Reshaping a nanobody against arsenate reductase

The target was arsenate reductase from Bergeyella zoohelcum, or possibly one domain of it: MLRIYHNNRCSKSRAAKEALTLCNMPFETVEYLNTPLTAEQIKTLFRKMNGVTVRDLCREKLSETATDEEIFQFLAENPKALQRPIVEYGDKAIIGRPTELVEDFLKQISNE

The starting binder was a nanobody of 112 residues: EVQLVESGGGLVQAGGSLRLSCVASGIDSKLNFMAWYRQPPGNERDWVATIFKDLTKYADSVKGRFTVSRDNAKNTLYLQMNSLEPEDTATYYCWDFFNKIWGQGTLVTVSS

Computed backbone of the complex, before any changes:
Amino acid sequence: MLRIYHNNRCSKSRAAKEALTLCNMPFETVEYLNTPLTAEQIKTLFRKMNGVTVRDLCREKLSETATDEEIFQFLAENPKALQRPIVEYGDKAIIGRPTELVEDFLKQISNE
Amino acid sequence: EVQLVESGGGLVQAGGSLRLSCVASGIDSKLNFMAWYRQPPGNERDWVATIFKDLTKYADSVKGRFTVSRDNAKNTLYLQMNSLEPEDTATYYCWDFFNKIWGQGTLVTVSS
Repeated sequence: MLRIYHNNRCSKSRAAKEALTLCNMPFETVEYLNTPLTAEQIKTLFRKMNGVTVRDLCREKLSETATDEEIFQFLAENPKALQRPIVEYGDKAIIGRPTELVEDFLKQISNE
Repeated sequence: EVQLVESGGGLVQAGGSLRLSCVASGIDSKLNFMAWYRQPPGNERDWVATIFKDLTKYADSVKGRFTVSRDNAKNTLYLQMNSLEPEDTATYYCWDFFNKIWGQGTLVTVSS
């Protein structure tokens, strides 16, 4: 159930993966640049998040008129634009920026 | 304020055992995500063991010989060290991942 959407060239993504490794919880690593997510998969991840907008999922400048559905499709077609890392546990997910959000997420998991 | 104080170090012959303690104090003390590190003389700190909730993980060099445990009633993290070897000589530190604090260290010297 624990999953990280990972880019090894990103320092925050590496930091999140290291923290998950040290927890010794089983987790999957999704290298989304090698195996791009579909628009529906990205939409499902977004629905697990709180306190973010669809535009927060994108690293690149978007048209001010782009709709949420257009953004999901754009990210599926342009995986480099997807914000990272993303950490998913059960029905919850976060964008791990800044790194303290990953630590907060792990704290919540530790209290279950 | 959260403080970590290690104790239990000393001189021991090879093949012997020691138990180290790390006592946490302070109103915000948390032991859910903790580690032991060690610093051999003249070297960098090396990771030894981690405890996250009820999950533990060990460095290959200590696996099977060292056991980390926690007593929440005493706010204490333990490191049981068995079958000690001269290579285990180091100052041992506990680390709190959530509070980002180190203990002061306790010296373990293993003689041949």

The site lay where two target helices, one carrying Leu22 and Cys23 and the other Glu103 to Asn111, met the Asn24 to Pro26 loop, near the N-terminus and the strand residue Tyr89. The nanobody began with Phe33, Phe52, Phe97 and Phe98 against the helices, while its CDR2 loop also reached Asn24 and the target's C-terminal tail. Residues are numbered sequentially along each chain, not by an antibody scheme.

Every structure and outcome here was computed, and none was measured. Each variant was built on and compared with the best design so far, called the reference. Mutations are always in the nanobody, and the residues they contact are the target's.

Lys57→His, in CDR2, ranked worse than the starting design. The lysine had rested against Thr21 and Asn24, whereas the histidine lay on Pro26 in a shifted pose. Framework residue Trp47 moved from Leu22 to Asn24, and Phe52 left Cys23. With contacts both gained and lost, no single cause stood out.

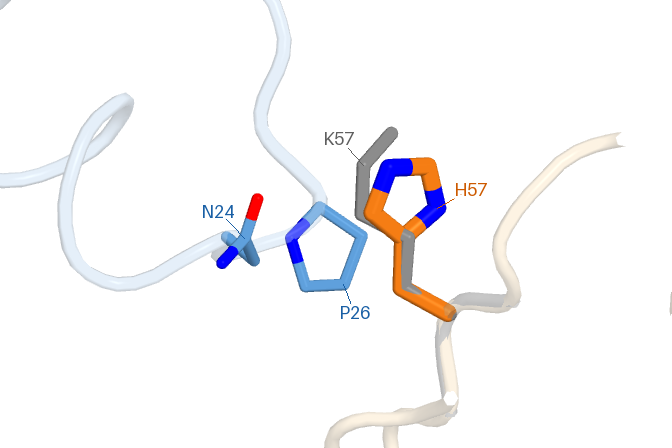
Lys57→His near target Asn24 and Pro26, with the old binder laid onto the new pose; in close-ups the old side chain is gray, the new one orange and the target's residues blue. The close-ups each come from a single predicted structure, whose polar contacts are dashed; some don't hold up in repeat predictions, and the text doesn't count them.

Phe33→Thr in CDR1 with Phe98→Glu in CDR3 gave a far poorer predicted binder, which could not be placed reliably on the target. Phe33 had covered Leu22 and Cys23, and Phe98 had lain against Leu106 and Lys107. Replacing both rings with polar groups probably removed too much hydrophobic surface.

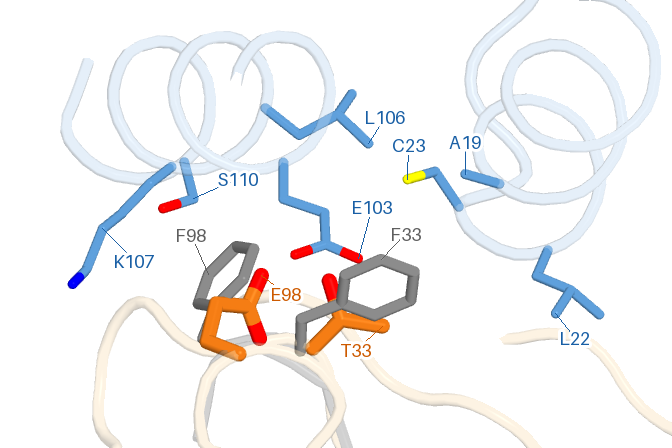
Phe33→Thr and Phe98→Glu laid onto the earlier pose, near target Leu22, Cys23, Leu106 and Lys107.

Asn32→Asp with Phe52→Leu ranked far worse, again without a dependable pose. Asn32 in CDR1 had touched Ser110, while Phe52 in CDR2 had bridged both helices through Cys23, Met25, Leu106 and Ser110. Either the new charge or the smaller hydrophobic side chain could have been responsible.

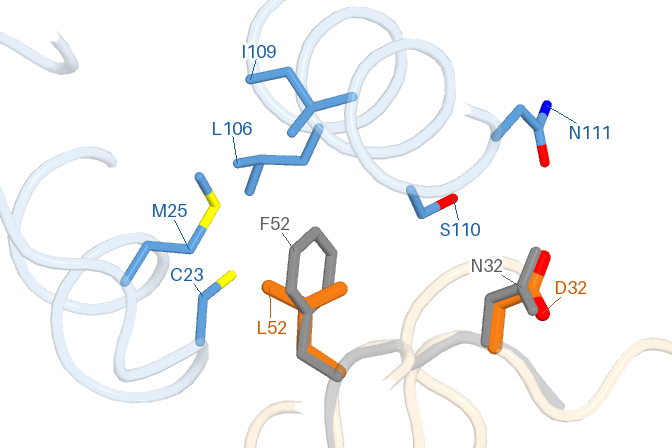
Asn32→Asp and Phe52→Leu laid onto the earlier pose, near target Cys23, Met25, Leu106 and Ser110.

Phe97→His, in CDR3, made a far better predicted binder and became the reference. The phenylalanine had sat on Leu22; the histidine packed against Cys23 and hydrogen bonded to Glu103, as a compact ring with polar nitrogens can. The pose shifted, bringing Phe33 onto Met25, Trp47 onto Asn24 and Asn32 into a hydrogen bond with the Ser110 backbone. The same contacts had appeared with Lys57→His, so the gain probably owed more to the histidine's own fit than to the shift alone.

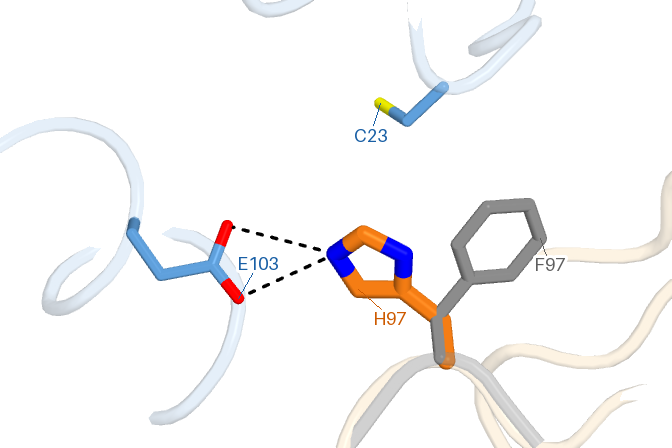
Phe97→His beside target Cys23 and Glu103, with the old binder laid onto the new pose.

With Lys53→His, in CDR2, predicted affinity was far lower. The lysine had lain along Tyr89 and Ser110 and hydrogen bonded to the backbone of Ile109 and Glu112. The variant was modelled in a different pose altogether, with His53 at Ser63, Thr65, Ala66 and Glu70. A short, rigid ring may have been a poor fit for the original spot.

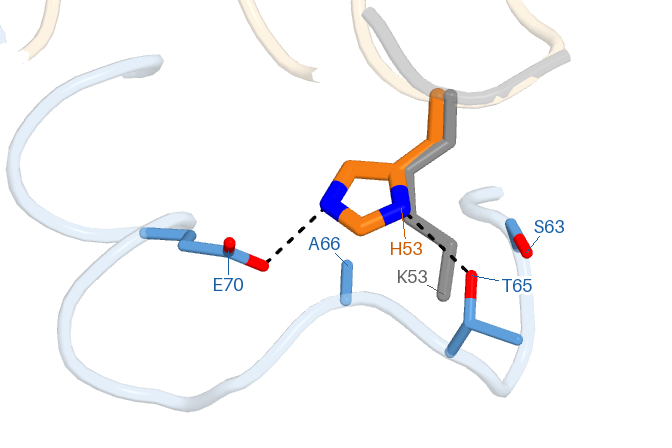
Lys53→His near target Ser63, Thr65, Ala66 and Glu70, with the old binder laid onto the new pose.

The CDR2 pair Asp54→Asn and Leu55→Arg ranked worse. Asp54 had hydrogen bonded to Tyr89, but the asparagine found no lasting partner. Arg55 kept the leucine's contacts with Met1 and Pro26 and lost Tyr89. Elsewhere, Lys100 replaced His97 as the partner of Glu103. Loosening the hold on Tyr89 at two positions was a plausible cause.

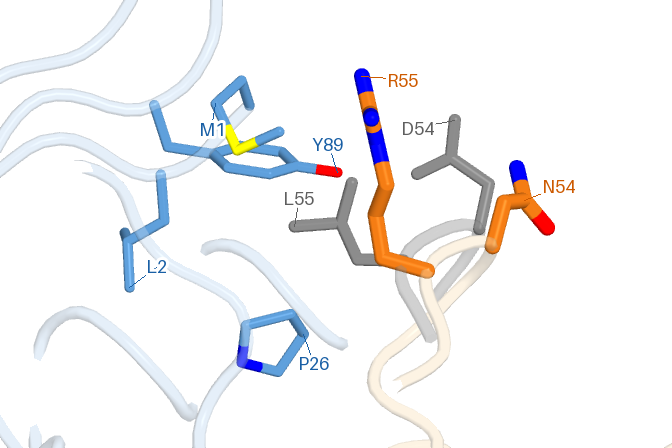
Asp54→Asn and Leu55→Arg near target Met1, Pro26 and Tyr89.

Lys53→Leu with Leu55→Ser was predicted to be advantageous, and both mutations were carried forward. Leu53 gave up the lysine's backbone hydrogen bonds and packed against Tyr89, Ile109 and Ser110, a largely nonpolar patch that plausibly suited it. Ser55 stayed on Met1 and Pro26 but no longer reached Tyr89, and Phe52 traded Ser110 for Pro26. The His97 hydrogen bond to Glu103 disappeared, suggesting that it was not essential.

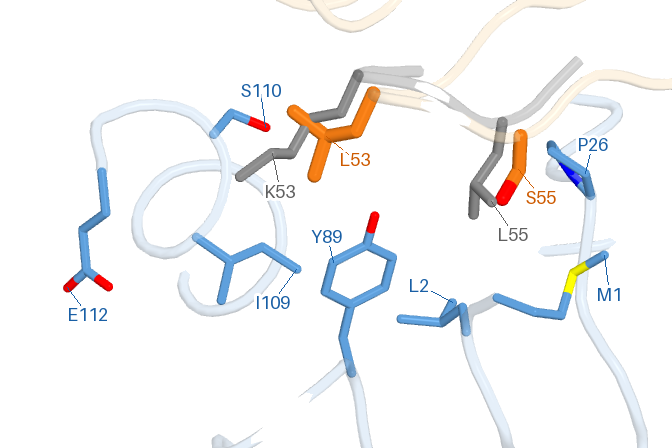
Lys53→Leu and Leu55→Ser near target Met1, Pro26, Tyr89, Ile109 and Ser110.

Combining Lys30→Pro with Leu53→Gly lowered predicted affinity. Position 30, in CDR1, only grazed the target, at Asn111 before and Ser110 after. Glycine, having no side chain, lost Ile109 and Ser110 and hardly reached Tyr89. That lost packing was the likelier cause, although proline and glycine could each have altered their loops.

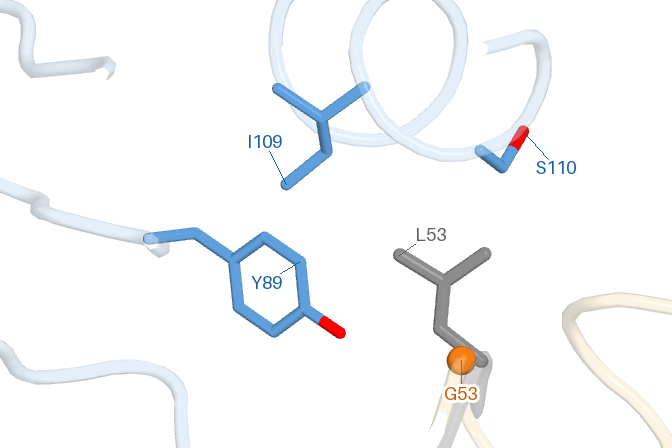
Leu53→Gly near target Tyr89, Ile109 and Ser110.

Leu53→Asn with Ser55→Leu was a poorer predicted binder. Asn53 hydrogen bonded to Tyr89 and the Ile109 backbone and still touched Ser110, while the restored Leu55 regained Tyr89 but left Met1. Polar groups must shed water to pair up, so the new bonds may not have repaid the loss of leucine's packing at 53.

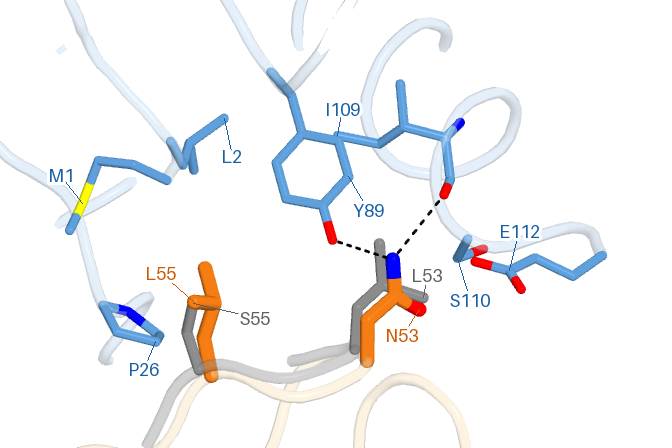
Leu53→Asn and Ser55→Leu near target Met1, Pro26, Tyr89 and Ile109.

Phe33→Leu with Asp54→Lys was predicted to be highly damaging. Leu33 kept Met25 but lost Cys23, and Phe98 came away from Ser110. Position 54 only brushed Tyr89 with either side chain. The contacts pointed to the missing ring at 33, though the charge reversal at 54 could also have mattered.

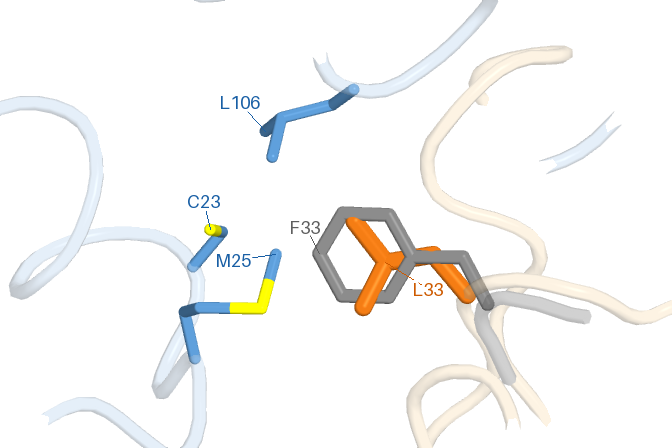
Phe33→Leu near target Cys23, Met25 and Leu106.

Next came Lys30→Gln with His97→Lys, which ranked worse. Gln30 remained at the fringe, skimming Ser110 and Asn111. Lys97 hardly met Cys23, where the histidine had packed, and formed no salt bridge with Glu103. A flexible, charged chain seemed a poor substitute for the compact ring.

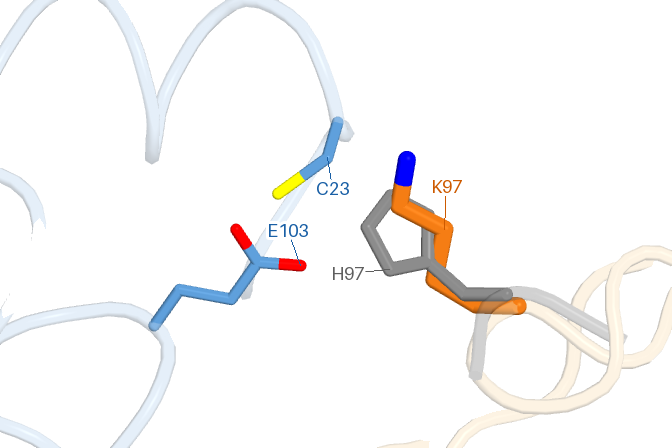
His97→Lys near target Cys23 and Glu103.

Phe52→Leu, this time alone, made a far poorer predicted binder with no trustworthy pose. In the reference, the ring nestled among Met25, Pro26, Tyr89, Leu106 and Ile109. Leucine is also hydrophobic, so the ring's size and flat shape were probably what this hollow required. This mutation may also have been enough to explain the earlier result with Asn32→Asp.

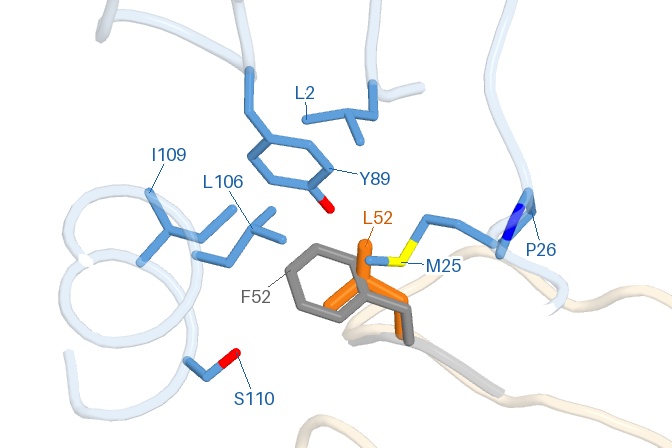
Phe52→Leu among target Met25, Pro26, Tyr89, Leu106 and Ile109.

Predicted affinity was far lower for Leu53→Gln with Lys57→Arg. Gln53 kept Tyr89 and hydrogen bonded to the Ile109 backbone, but lost the leucine's packing on Ile109 and Ser110. Arg57 stayed on Pro26 and added a hydrogen bond to Asn24. Extra polar bonds again accompanied a worse result, though the contacts did not explain so large a drop.

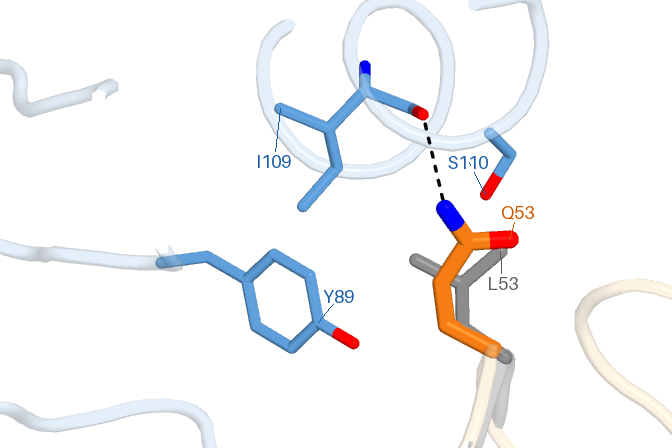
Leu53→Gln near target Tyr89, Ile109 and Ser110.

The single mutation Phe98→Met ranked worse. Phenylalanine had spanned Leu106, Lys107 and Ser110 on the C-terminal helix, and methionine kept only the last two. The slimmer chain apparently could not cover the hydrophobic Leu106 as the ring had.

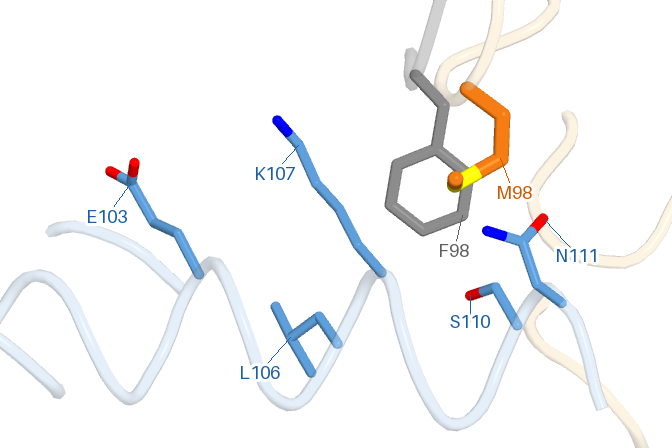
Phe98→Met near target Leu106, Lys107 and Ser110.

Asn32→Ala with Ser55→Asp gave higher predicted affinity and became the new reference. Ala32 replaced a hydrogen bond to the Ser110 backbone with simple packing on that residue. Asp55 kept the serine's contacts with Met1 and Pro26 and added hydrogen bonds to the Met1 backbone and Tyr89. A short carboxylate seemed well placed between these two donors, but neither mutation was tried alone.

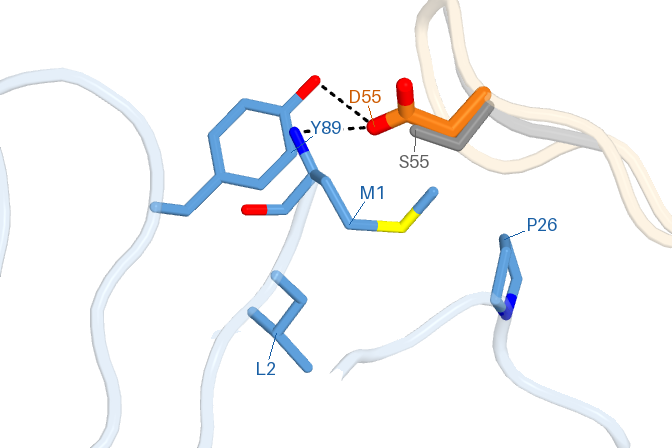
Ser55→Asp near target Met1, Pro26 and Tyr89.

Phe33→Ile with Phe98→Glu ranked far worse, and no convincing pose emerged. The rings had covered Cys23 and Met25 on one side, and Leu106, Lys107 and Ser110 on the other. Keeping position 33 hydrophobic did not rescue the pairing, and glutamate was probably ill suited to lie over Leu106, even with Lys107 nearby.

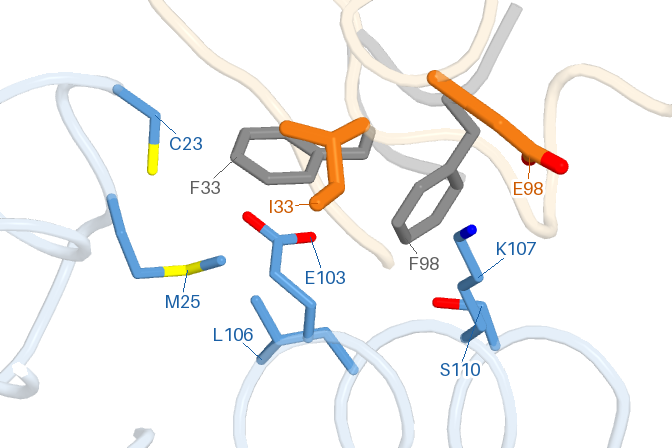
Phe33→Ile and Phe98→Glu laid onto the earlier pose, near target Cys23, Met25, Leu106 and Lys107.

Asp55→Glu with Thr56→Arg was predicted to be damaging. Glu55 held on to Met1 and Pro26 but lost the hydrogen bond to Tyr89, and Phe52 also slipped off that tyrosine. Position 56 only skimmed Pro26 before and after. One extra methylene may have put the carboxylate out of position, although the arginine could have contributed.

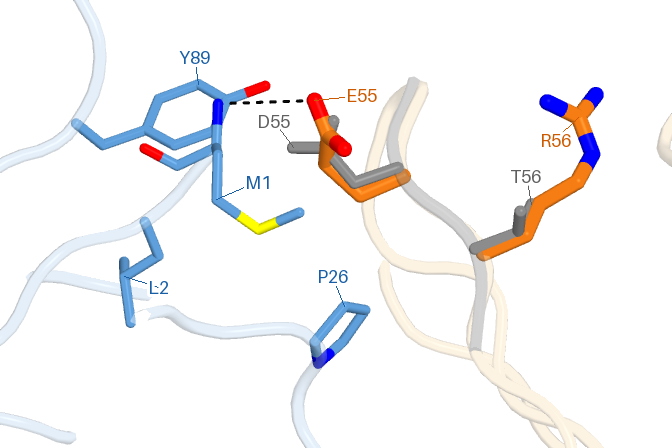
Asp55→Glu and Thr56→Arg near target Met1, Pro26 and Tyr89.

The best design overall carried Asn32→Ala, Lys53→Leu, Leu55→Asp and Phe97→His. It ranked far better than the start and had a confidently predicted interface.

Its sequence was: EVQLVESGGGLVQAGGSLRLSCVASGIDSKLAFMAWYRQPPGNERDWVATIFLDDTKYADSVKGRFTVSRDNAKNTLYLQMNSLEPEDTATYYCWDHFNKIWGQGTLVTVSS

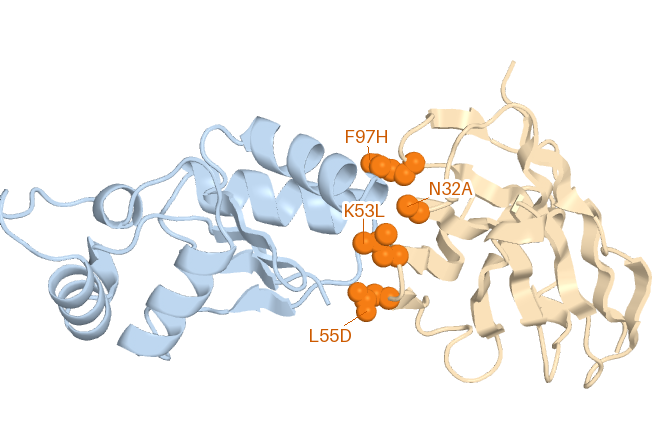
The final complex, with the target pale blue, the binder pale orange and the side chains that differ from the start as orange spheres.

The predictions favored a core of three aromatic rings on the binder: Phe52 in the hollow formed by target Met25, Pro26, Tyr89, Leu106 and Ile109, Phe33 over Cys23 and Met25, and Phe98 along Leu106, Lys107 and Ser110. The evidence was direct for positions 52 and 98, while 33 was only changed in pairs. Against target Cys23 they favored a compact, polar histidine at 97, the one single mutation that brought a large gain.

Around that core, paired mutations suggested leucine at 53 against target Tyr89 and Ile109, and a short aspartate at 55 linking Met1 to Tyr89, with alanine acceptable at 32. The predictions argued against shrinking the three rings or replacing them with polar groups, against glycine, histidine or amides at 53, and against a longer charged side chain at 55. On this target, added hydrogen bonds looked useful when the existing packing was kept, and a poor bargain when they replaced it.